Student: The target is a Nitrosopumilus output domain-containing protein from Archaea, possibly just one domain of it: MIRYTNNDLLHKALVCLAIETALIEIGKPVYDKVLNDLFEKYHCYLTDCYEHPEYLNEVLRGLYGNSHEVIVKSIKKQLEEFSYKKPVERFLQAISQ

The starting design is a 79-residue minibinder: KKKKKKLKKISKILRKIFKKVLSKLLKREEGEEPDEEEIDGGVELLRELLRIMFSEDGDARQIRQSEFLMEVIIQAINN

The two are predicted to dock like this:
């Protein structure tokens, strides 16, 4: 096993799973609206939001204004045990803007 | 309707399993090794469940998202 194959894939997978889980648990209407707006504005999917957290932040703010903080908090809860990892911390800071 | 509710419940359980697997792989530097057969079985089951769930009139965009998520998870597991 090559030990330097990429912990960043693991961070990405955890983040993408957290986004998916948080949005589905809030509700399918929210999940569908976020997914649609990501595609319409940025031609991307939720799995692109690890590398482009600003896309997710912009879509959430556009749809929900100040209420987007509730959604961000749900994502944070999914990831709180991994927030000691710098890539996860950076992602969480970027969607909190 | 009853089948869709069961699939949602199973999907939630599988997402929890994948979170635990990914967490253990991330902590591999601490000496824990994952059960590779359980991981492979879980991946195949989730892939089949997603295929069934969305073949019943899923939005094409939702299906595409589910496929991308699975690809990200599989890539992370395979190192």
């Amino acid at each position: 096993m090559i030990r330097y194959t990429n912990n960043d894939l693991l961070h990405k997978a955890l983040v993408c799973l957290a986004i998916e889980t948080a949005l589905i648990e809030i509700g399918k209407p929210v999940y569908d609206k976020v997914l649609n707006d990501l595609f319409e504005k940025y031609h991307c999917y939720l799995t692109d939001c690890y590398e482009h957290p600003e896309y997710l932040n912009e879509v959430l703010r556009g749809l929900y204004g100040n209420s987007h903080e509730v959604i961000v908090k749900s994502i944070k809860k999914q990831l709180e045990e991994f927030s000691y990892k710098k890539p996860v911390e950076r992602f969480l800071q970027a969607i909190s803007q | 309707k009853k089948k869709k509710k069961k699939l949602k419940k199973i999907s939630k359980i599988l997402r929890k399993i994948f979170k635990k697997v990914l967490s253990k792989l991330l902590k591999r530097e601490e000496g824990e090794e994952p059960d590779e057969e359980e991981i492979d079985g879980g991946v195949e089951l989730l892939r089949e469940l997603l295929r069934i769930m969305f073949s019943e009139d899923g939005d094409a965009r939702q299906i595409r998202q589910s496929e991308f998520l699975m690809e990200v998870i599989i890539q992370a597991i395979n190192n």

How does it sit on the target?

Tutor: Every structure and outcome here is a computed prediction, and none is a binding measurement. The binder uses its first and third helices. On helix 1, Leu22, Leu25 and Leu26 cover a patch around the target's Leu10, Ala13 and Leu14, while Arg15 hydrogen-bonds to target Thr21 and Lys19 pairs with target Glu81. On helix 3, Phe68, Leu69 and Val72 lie around the target's Ala13, Leu17 and Thr47. The binder's Arg61, Gln62 and Gln65 reach a more polar region that includes target Glu20, Lys28, Asp32 and Glu40.

Student: How does Lys19→Leu, in the binder's helix 1, alter recognition of the target?

Tutor: Predicted recognition worsens. Lysine forms a salt bridge with target Glu81, hydrogen-bonds to the backbone of target Gln78 and rests against target Phe82. Leucine trades all that for contact with target Leu17, probably a poor exchange, and binder Arg61 also loses its salt bridge. The starting design remains the parent, the best design so far, on which each candidate is built.

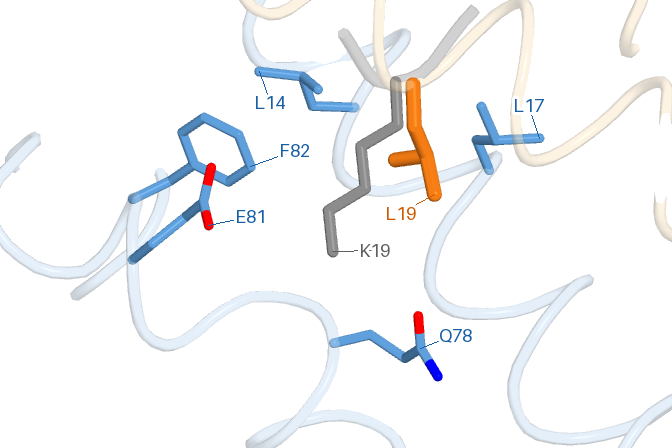
Lys19→Leu near target Leu17, Gln78, Glu81 and Phe82, with the old side chain gray, the new one orange and target residues blue. Each close-up shows one of several predicted models, with close polar atoms joined by dashes; the text follows the consensus of the predictions, so the two can differ.

Student: Should I prioritize Leu25→Tyr in helix 1 together with Arg64→Leu in helix 3?

Tutor: No, predicted binding falls sharply. In the parent, Leu25 touches target Leu10 and Arg64 lies against target Tyr45, but this candidate cannot be placed reliably. Tyrosine may be too bulky, or leucine a poor substitute for arginine's long reach. The two effects cannot be separated.

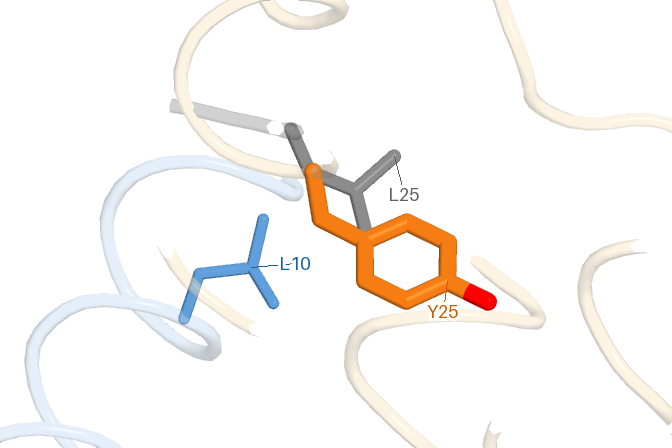
Leu25→Tyr beside target Leu10.

Student: After Lys12→Arg in helix 1, does binding go down?

Tutor: No, it is predicted to stay about level. Lysine only grazes target Glu25, and arginine finds no lasting partner. Binder Gln62 gains contact with target Leu35, but swapping positive residues at the rim seems to matter little. The parent stays.

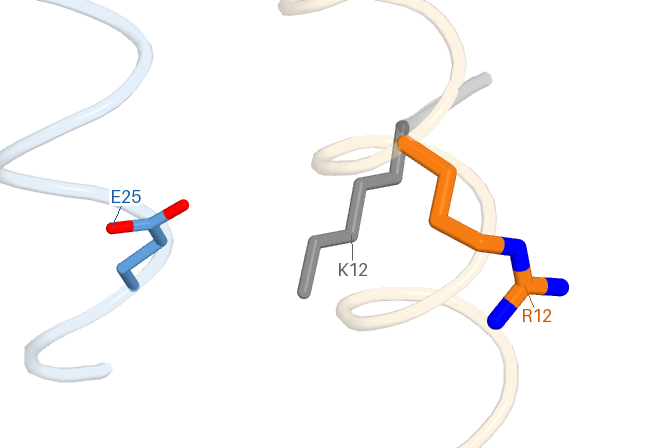
Lys12→Arg near target Glu25.

Student: What does Leu26→Gln, also in helix 1, do to recognition?

Tutor: Modelled recognition becomes far worse. Leucine nestles against the target's Leu10, His11 and Lys85, and with glutamine no dependable arrangement emerges. A polar amide is probably costly to bury where a hydrocarbon side chain fits.

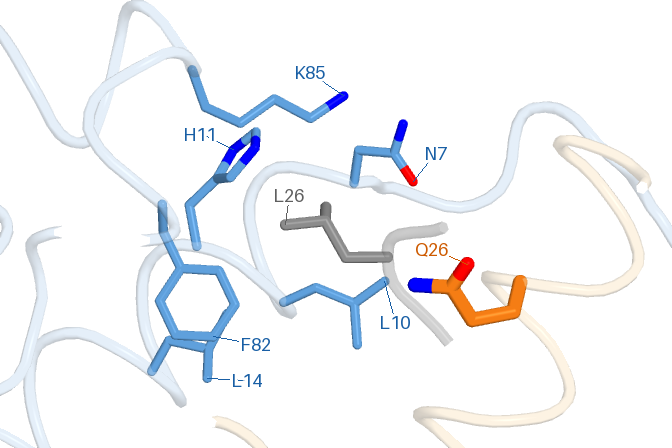
Leu26→Gln, laid onto the parent's pose, near target Leu10, His11, Phe82 and Lys85.

Student: Is Asp59→Val, in the loop before helix 3, worth prioritizing?

Tutor: Yes, predicted binding rises, and this becomes the parent. Neither residue touches the target steadily, so direct contacts don't explain the gain. Elsewhere, binder Glu29 meets target Asn6 and binder Glu30 meets target Tyr84, while binder Arg61 leaves the target's Phe39, Glu40 and Tyr45 for its Tyr31. The loop may be influencing how the whole binder settles.

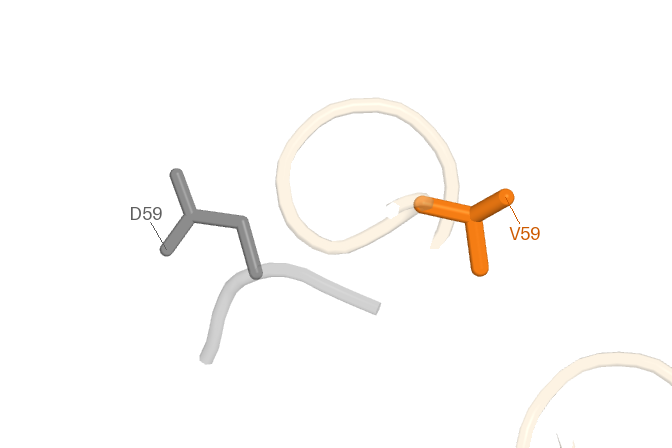
Asp59→Val, with the old binder laid onto the new pose and no target residue close enough to draw.

Student: Does binding drop with Arg15→Val in helix 1 plus Arg61→Lys in helix 3?

Tutor: Yes, computed binding drops. Valine keeps the contacts with target Leu17 and Thr21 but misses target Ile24, which Arg15 reaches in this parent. Lys61 preserves the packing against target Tyr31 and Leu35 and the salt bridge to target Asp32, yet sits near the like charge of target Lys28. Binder Lys19 also loses its salt bridge. Either change could be responsible.

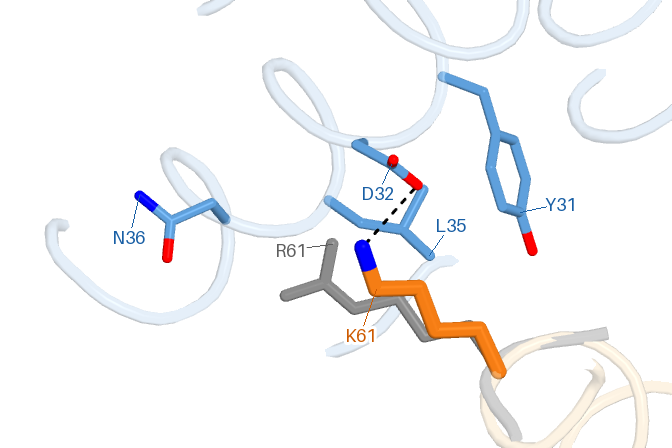
Arg61→Lys near target Tyr31, Asp32, Leu35 and Asn36.

Student: How is recognition affected by Leu22→Ile in helix 1?

Tutor: It is predicted to worsen. Leucine touches both Ala13 and Leu14 of the target, whereas isoleucine keeps only Leu14, and binder Asn79 loses contact with target Asn6. Isoleucine is similarly hydrophobic but branches nearer the backbone, so shape seems to count here.

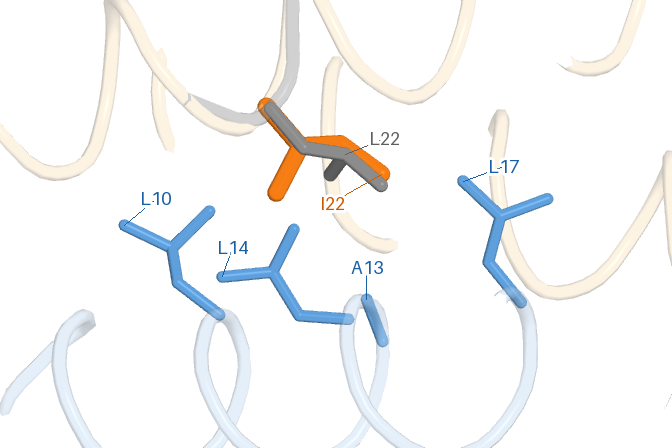
Leu22→Ile among target Leu10, Ala13, Leu14 and Leu17.

Student: Would you put Phe68→Tyr, in helix 3, high among the binders to make?

Tutor: No, expected binding falls steeply. The parent's ring lies against the target's Lys12, Ala13, Cys16 and Thr47, while the candidate's placement is uncertain. Tyrosine adds only a hydroxyl, which suggests that this spot lacks room or a hydrogen-bond partner for it.

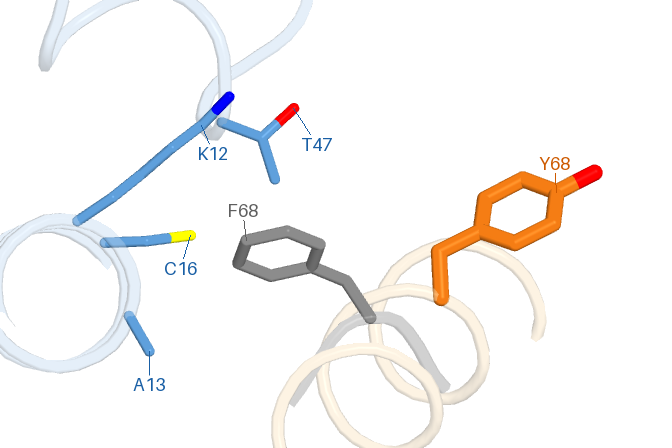
Phe68→Tyr, laid onto the parent's pose, near target Lys12, Ala13, Cys16 and Thr47.

Student: With Lys5→Arg in helix 1 and Gln62→Glu in helix 3, does binding weaken?

Tutor: No, it is predicted to strengthen, and both changes enter the parent. Position 5 has no stable target contact either way, and Glu62 touches target Ile24 and Tyr31 just as glutamine does. A negative charge might suit nearby target Lys28, but the contacts show no clear cause, and neither change can take sole credit.

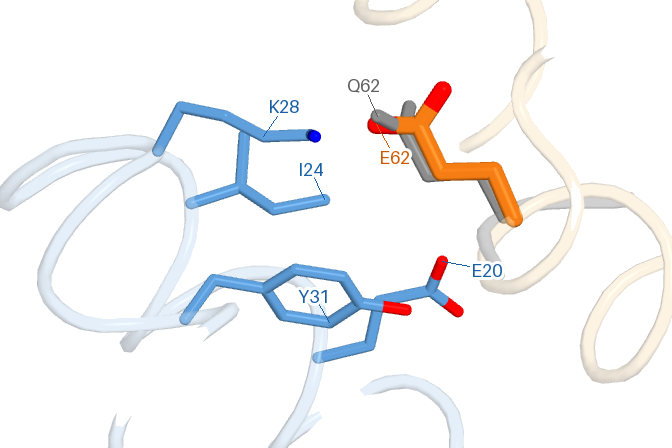
Gln62→Glu near target Glu20, Ile24, Lys28 and Tyr31.

Student: How does Glu62→Leu then alter recognition?

Tutor: It worsens greatly in the prediction. Glutamate lies against target Ile24 and Tyr31, neighbours that might seem to welcome leucine, yet the candidate finds no convincing fit. This position apparently needs a polar tip as well as packing.

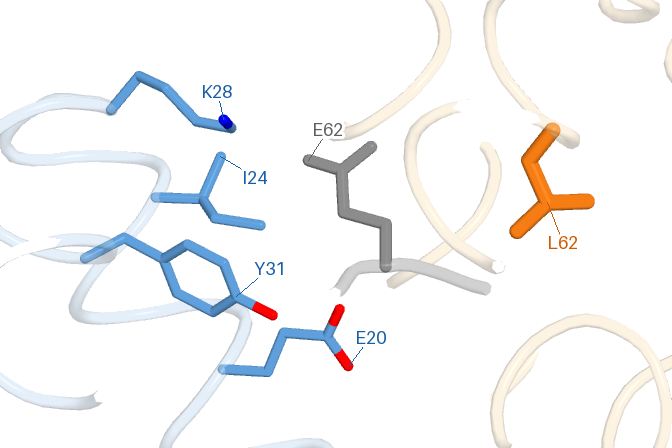
Glu62→Leu, laid onto the parent's pose, near target Ile24, Lys28 and Tyr31.

Student: Should I favor Glu62→Asp combined with Leu69→Phe, both in helix 3?

Tutor: No, modelled binding is far weaker, with no trustworthy placement. Aspartate keeps the charge but shortens the reach toward target Ile24 and Tyr31. Phenylalanine puts a larger ring where leucine meets target Ala13 and Leu17. Lost reach, crowding or both could be at work.

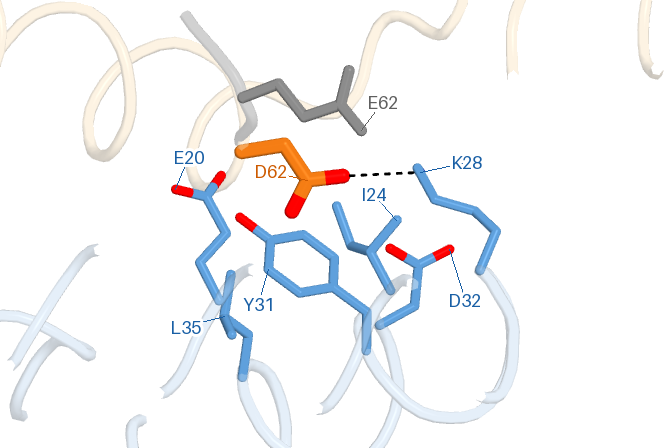
Glu62→Asp near target Ile24, Lys28, Tyr31 and Asp32.

Student: Does Arg28→His, late in the binder's helix 1, lower binding?

Tutor: Yes, predicted binding falls a long way. Arg28 has no persistent target contact, and the candidate's position on the target is unresolved, so contacts don't explain this. Histidine favors helices less than arginine does, but an effect on the binder's own structure is only a guess.

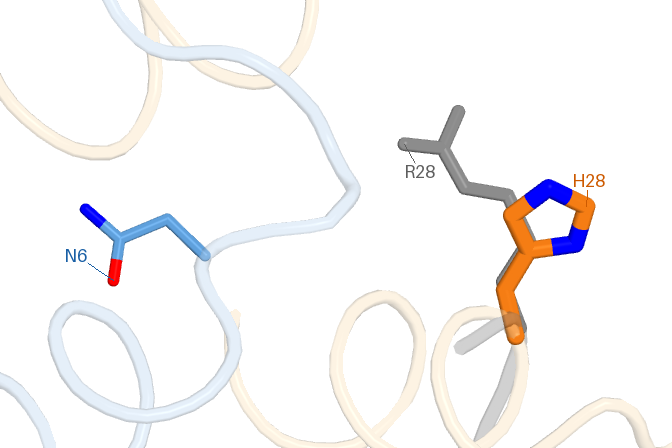
Arg28→His near target Asn6.

Student: What happens to recognition with Arg15→Leu in helix 1?

Tutor: Computed recognition is much poorer. Arginine stretches along the target's Leu17, Thr21 and Ile24, and leucine yields no reliable complex. Together with the earlier candidate containing valine here, this suggests that a shorter hydrophobic residue cannot replace arginine's length and charged tip.

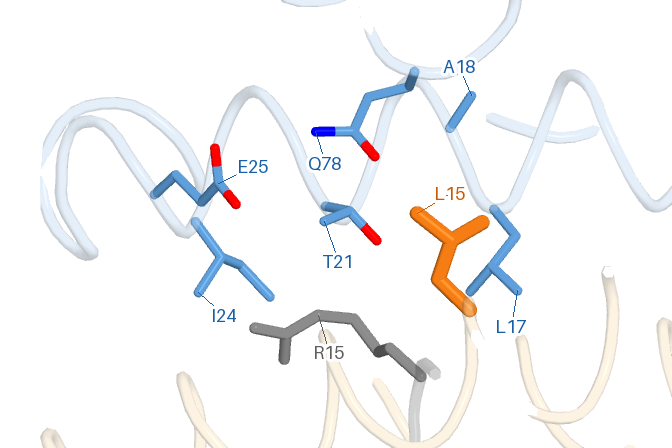
Arg15→Leu near target Leu17, Thr21, Ile24 and Glu25.

Student: Does Leu69→Pro in helix 3 deserve priority?

Tutor: No, binding is expected to fall heavily. Leucine rests on target Ala13 and Leu17, and with proline the binder has no well-defined seat. Proline lacks the backbone hydrogen that a helix uses for bonding, so it probably distorts helix 3 as well as removing that packing.

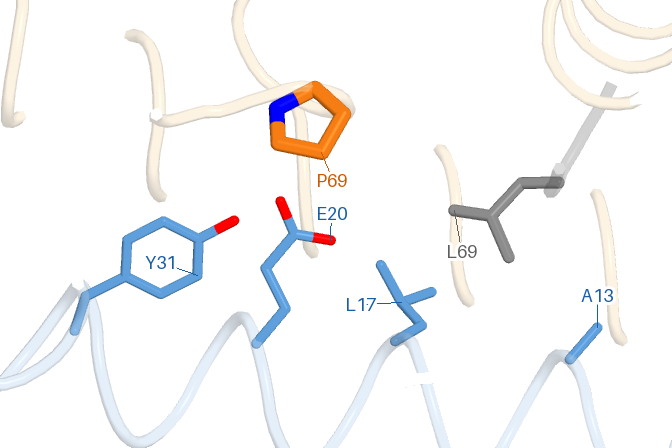
Leu69→Pro, laid onto the parent's pose, near target Ala13, Leu17, Glu20 and Tyr31.

Student: After Arg61→Asn, early in helix 3, is binding lower?

Tutor: No, it is predicted to be far higher, making this the new parent. Arginine touches target Tyr31 and Leu35 and hydrogen-bonds to the backbone of target Asp32. Asparagine keeps that packing, bonds to Asp32 and adds a hydrogen bond from its own backbone to Tyr31. Target Lys28 also gains a hydrogen bond with the backbone of binder Gly58 and a salt bridge with binder Glu62. The shorter side chain plausibly lets this end of the helix settle closer.

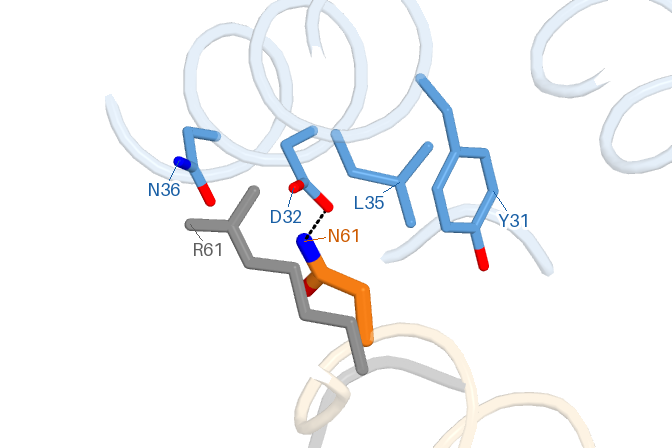
Arg61→Asn near target Tyr31, Asp32, Leu35 and Asn36.

Student: How does Val59→Asp, restoring the original loop residue, alter recognition?

Tutor: Predicted recognition is essentially unchanged. Unlike valine, aspartate engages the target, forming a salt bridge with its Lys28, but it also approaches the like charge of target Asp32. The hydrogen bonds from binder Gly58 and Asn61 are lost, so gains and losses may cancel. Val59 stays, though its earlier advantage seems to depend on the surrounding sequence.

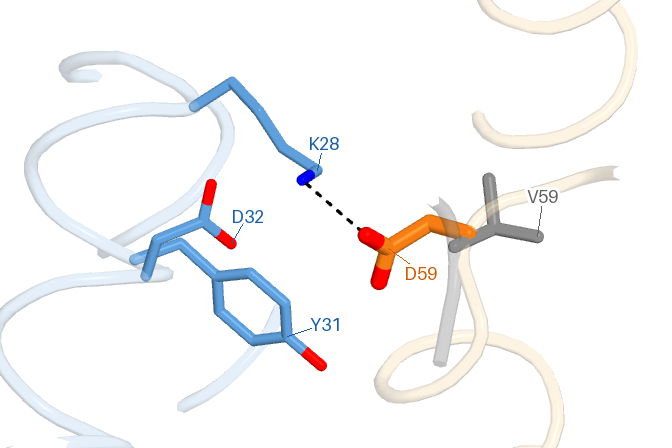
Val59→Asp near target Lys28, Tyr31 and Asp32.

Student: Should I prioritize Gln65→Phe in helix 3?

Tutor: There is no particular reason to, since modelled binding is about the same. Glutamine hydrogen-bonds to the backbone of target Cys16 and touches target Glu20. Phenylalanine gives up that bond and spreads over the target's Cys16, Leu17, Glu20, Leu46 and Thr47, while binder Phe18 loses contact with that Leu17. The broader packing seems only to repay the losses, so the parent keeps Gln65.

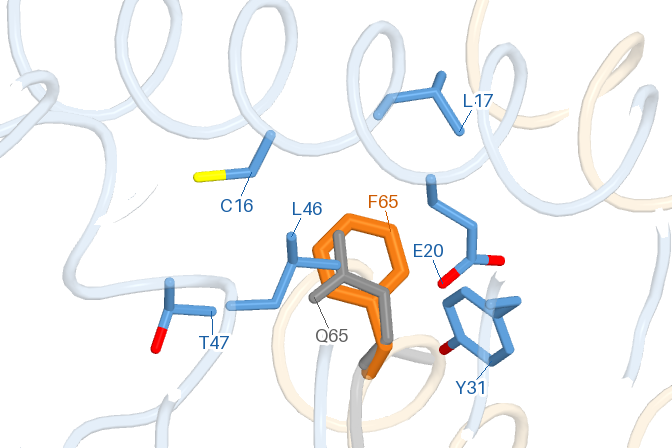
Gln65→Phe among target Cys16, Leu17, Glu20, Leu46 and Thr47.

Student: Which design comes out best overall?

Tutor: The one carrying Lys5→Arg, Asp59→Val, Arg61→Asn and Gln62→Glu. It has a confidently modelled interface and is predicted to bind far better than the start: KKKKRKLKKISKILRKIFKKVLSKLLKREEGEEPDEEEIDGGVELLRELLRIMFSEDGVANEIRQSEFLMEVIIQAINN

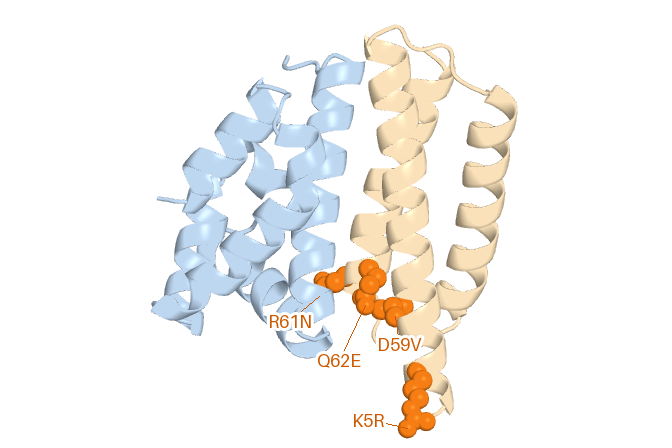
The whole final complex, with the target pale blue, the binder pale orange and side chains that differ from the start as orange spheres.

Student: What does this target want from a binder?

Tutor: The predictions favor closely fitted hydrophobic residues over the target's Leu10, Ala13 and Leu14: leucine at binder positions 22, 26 and 69, and phenylalanine at 68. Beside them, they favor long positive side chains, with Arg15 lying along target Thr21 and Ile24, and Lys19 pairing with target Glu81. Facing the target's Lys28, Tyr31 and Asp32, they favor a compact polar Asn61 and Glu62, although glutamate's advantage over glutamine is never isolated. Binder positions 12 and 65 tolerate the alternatives tried, while the preference at 59 depends on context.

They argue against adding polar groups at 26 or 68, shifting the branch at 22, putting proline at 69, or placing leucine at 15, 19 or 62. They also favor keeping binder Arg28, a reminder that a residue with no lasting target contact is not necessarily free to change.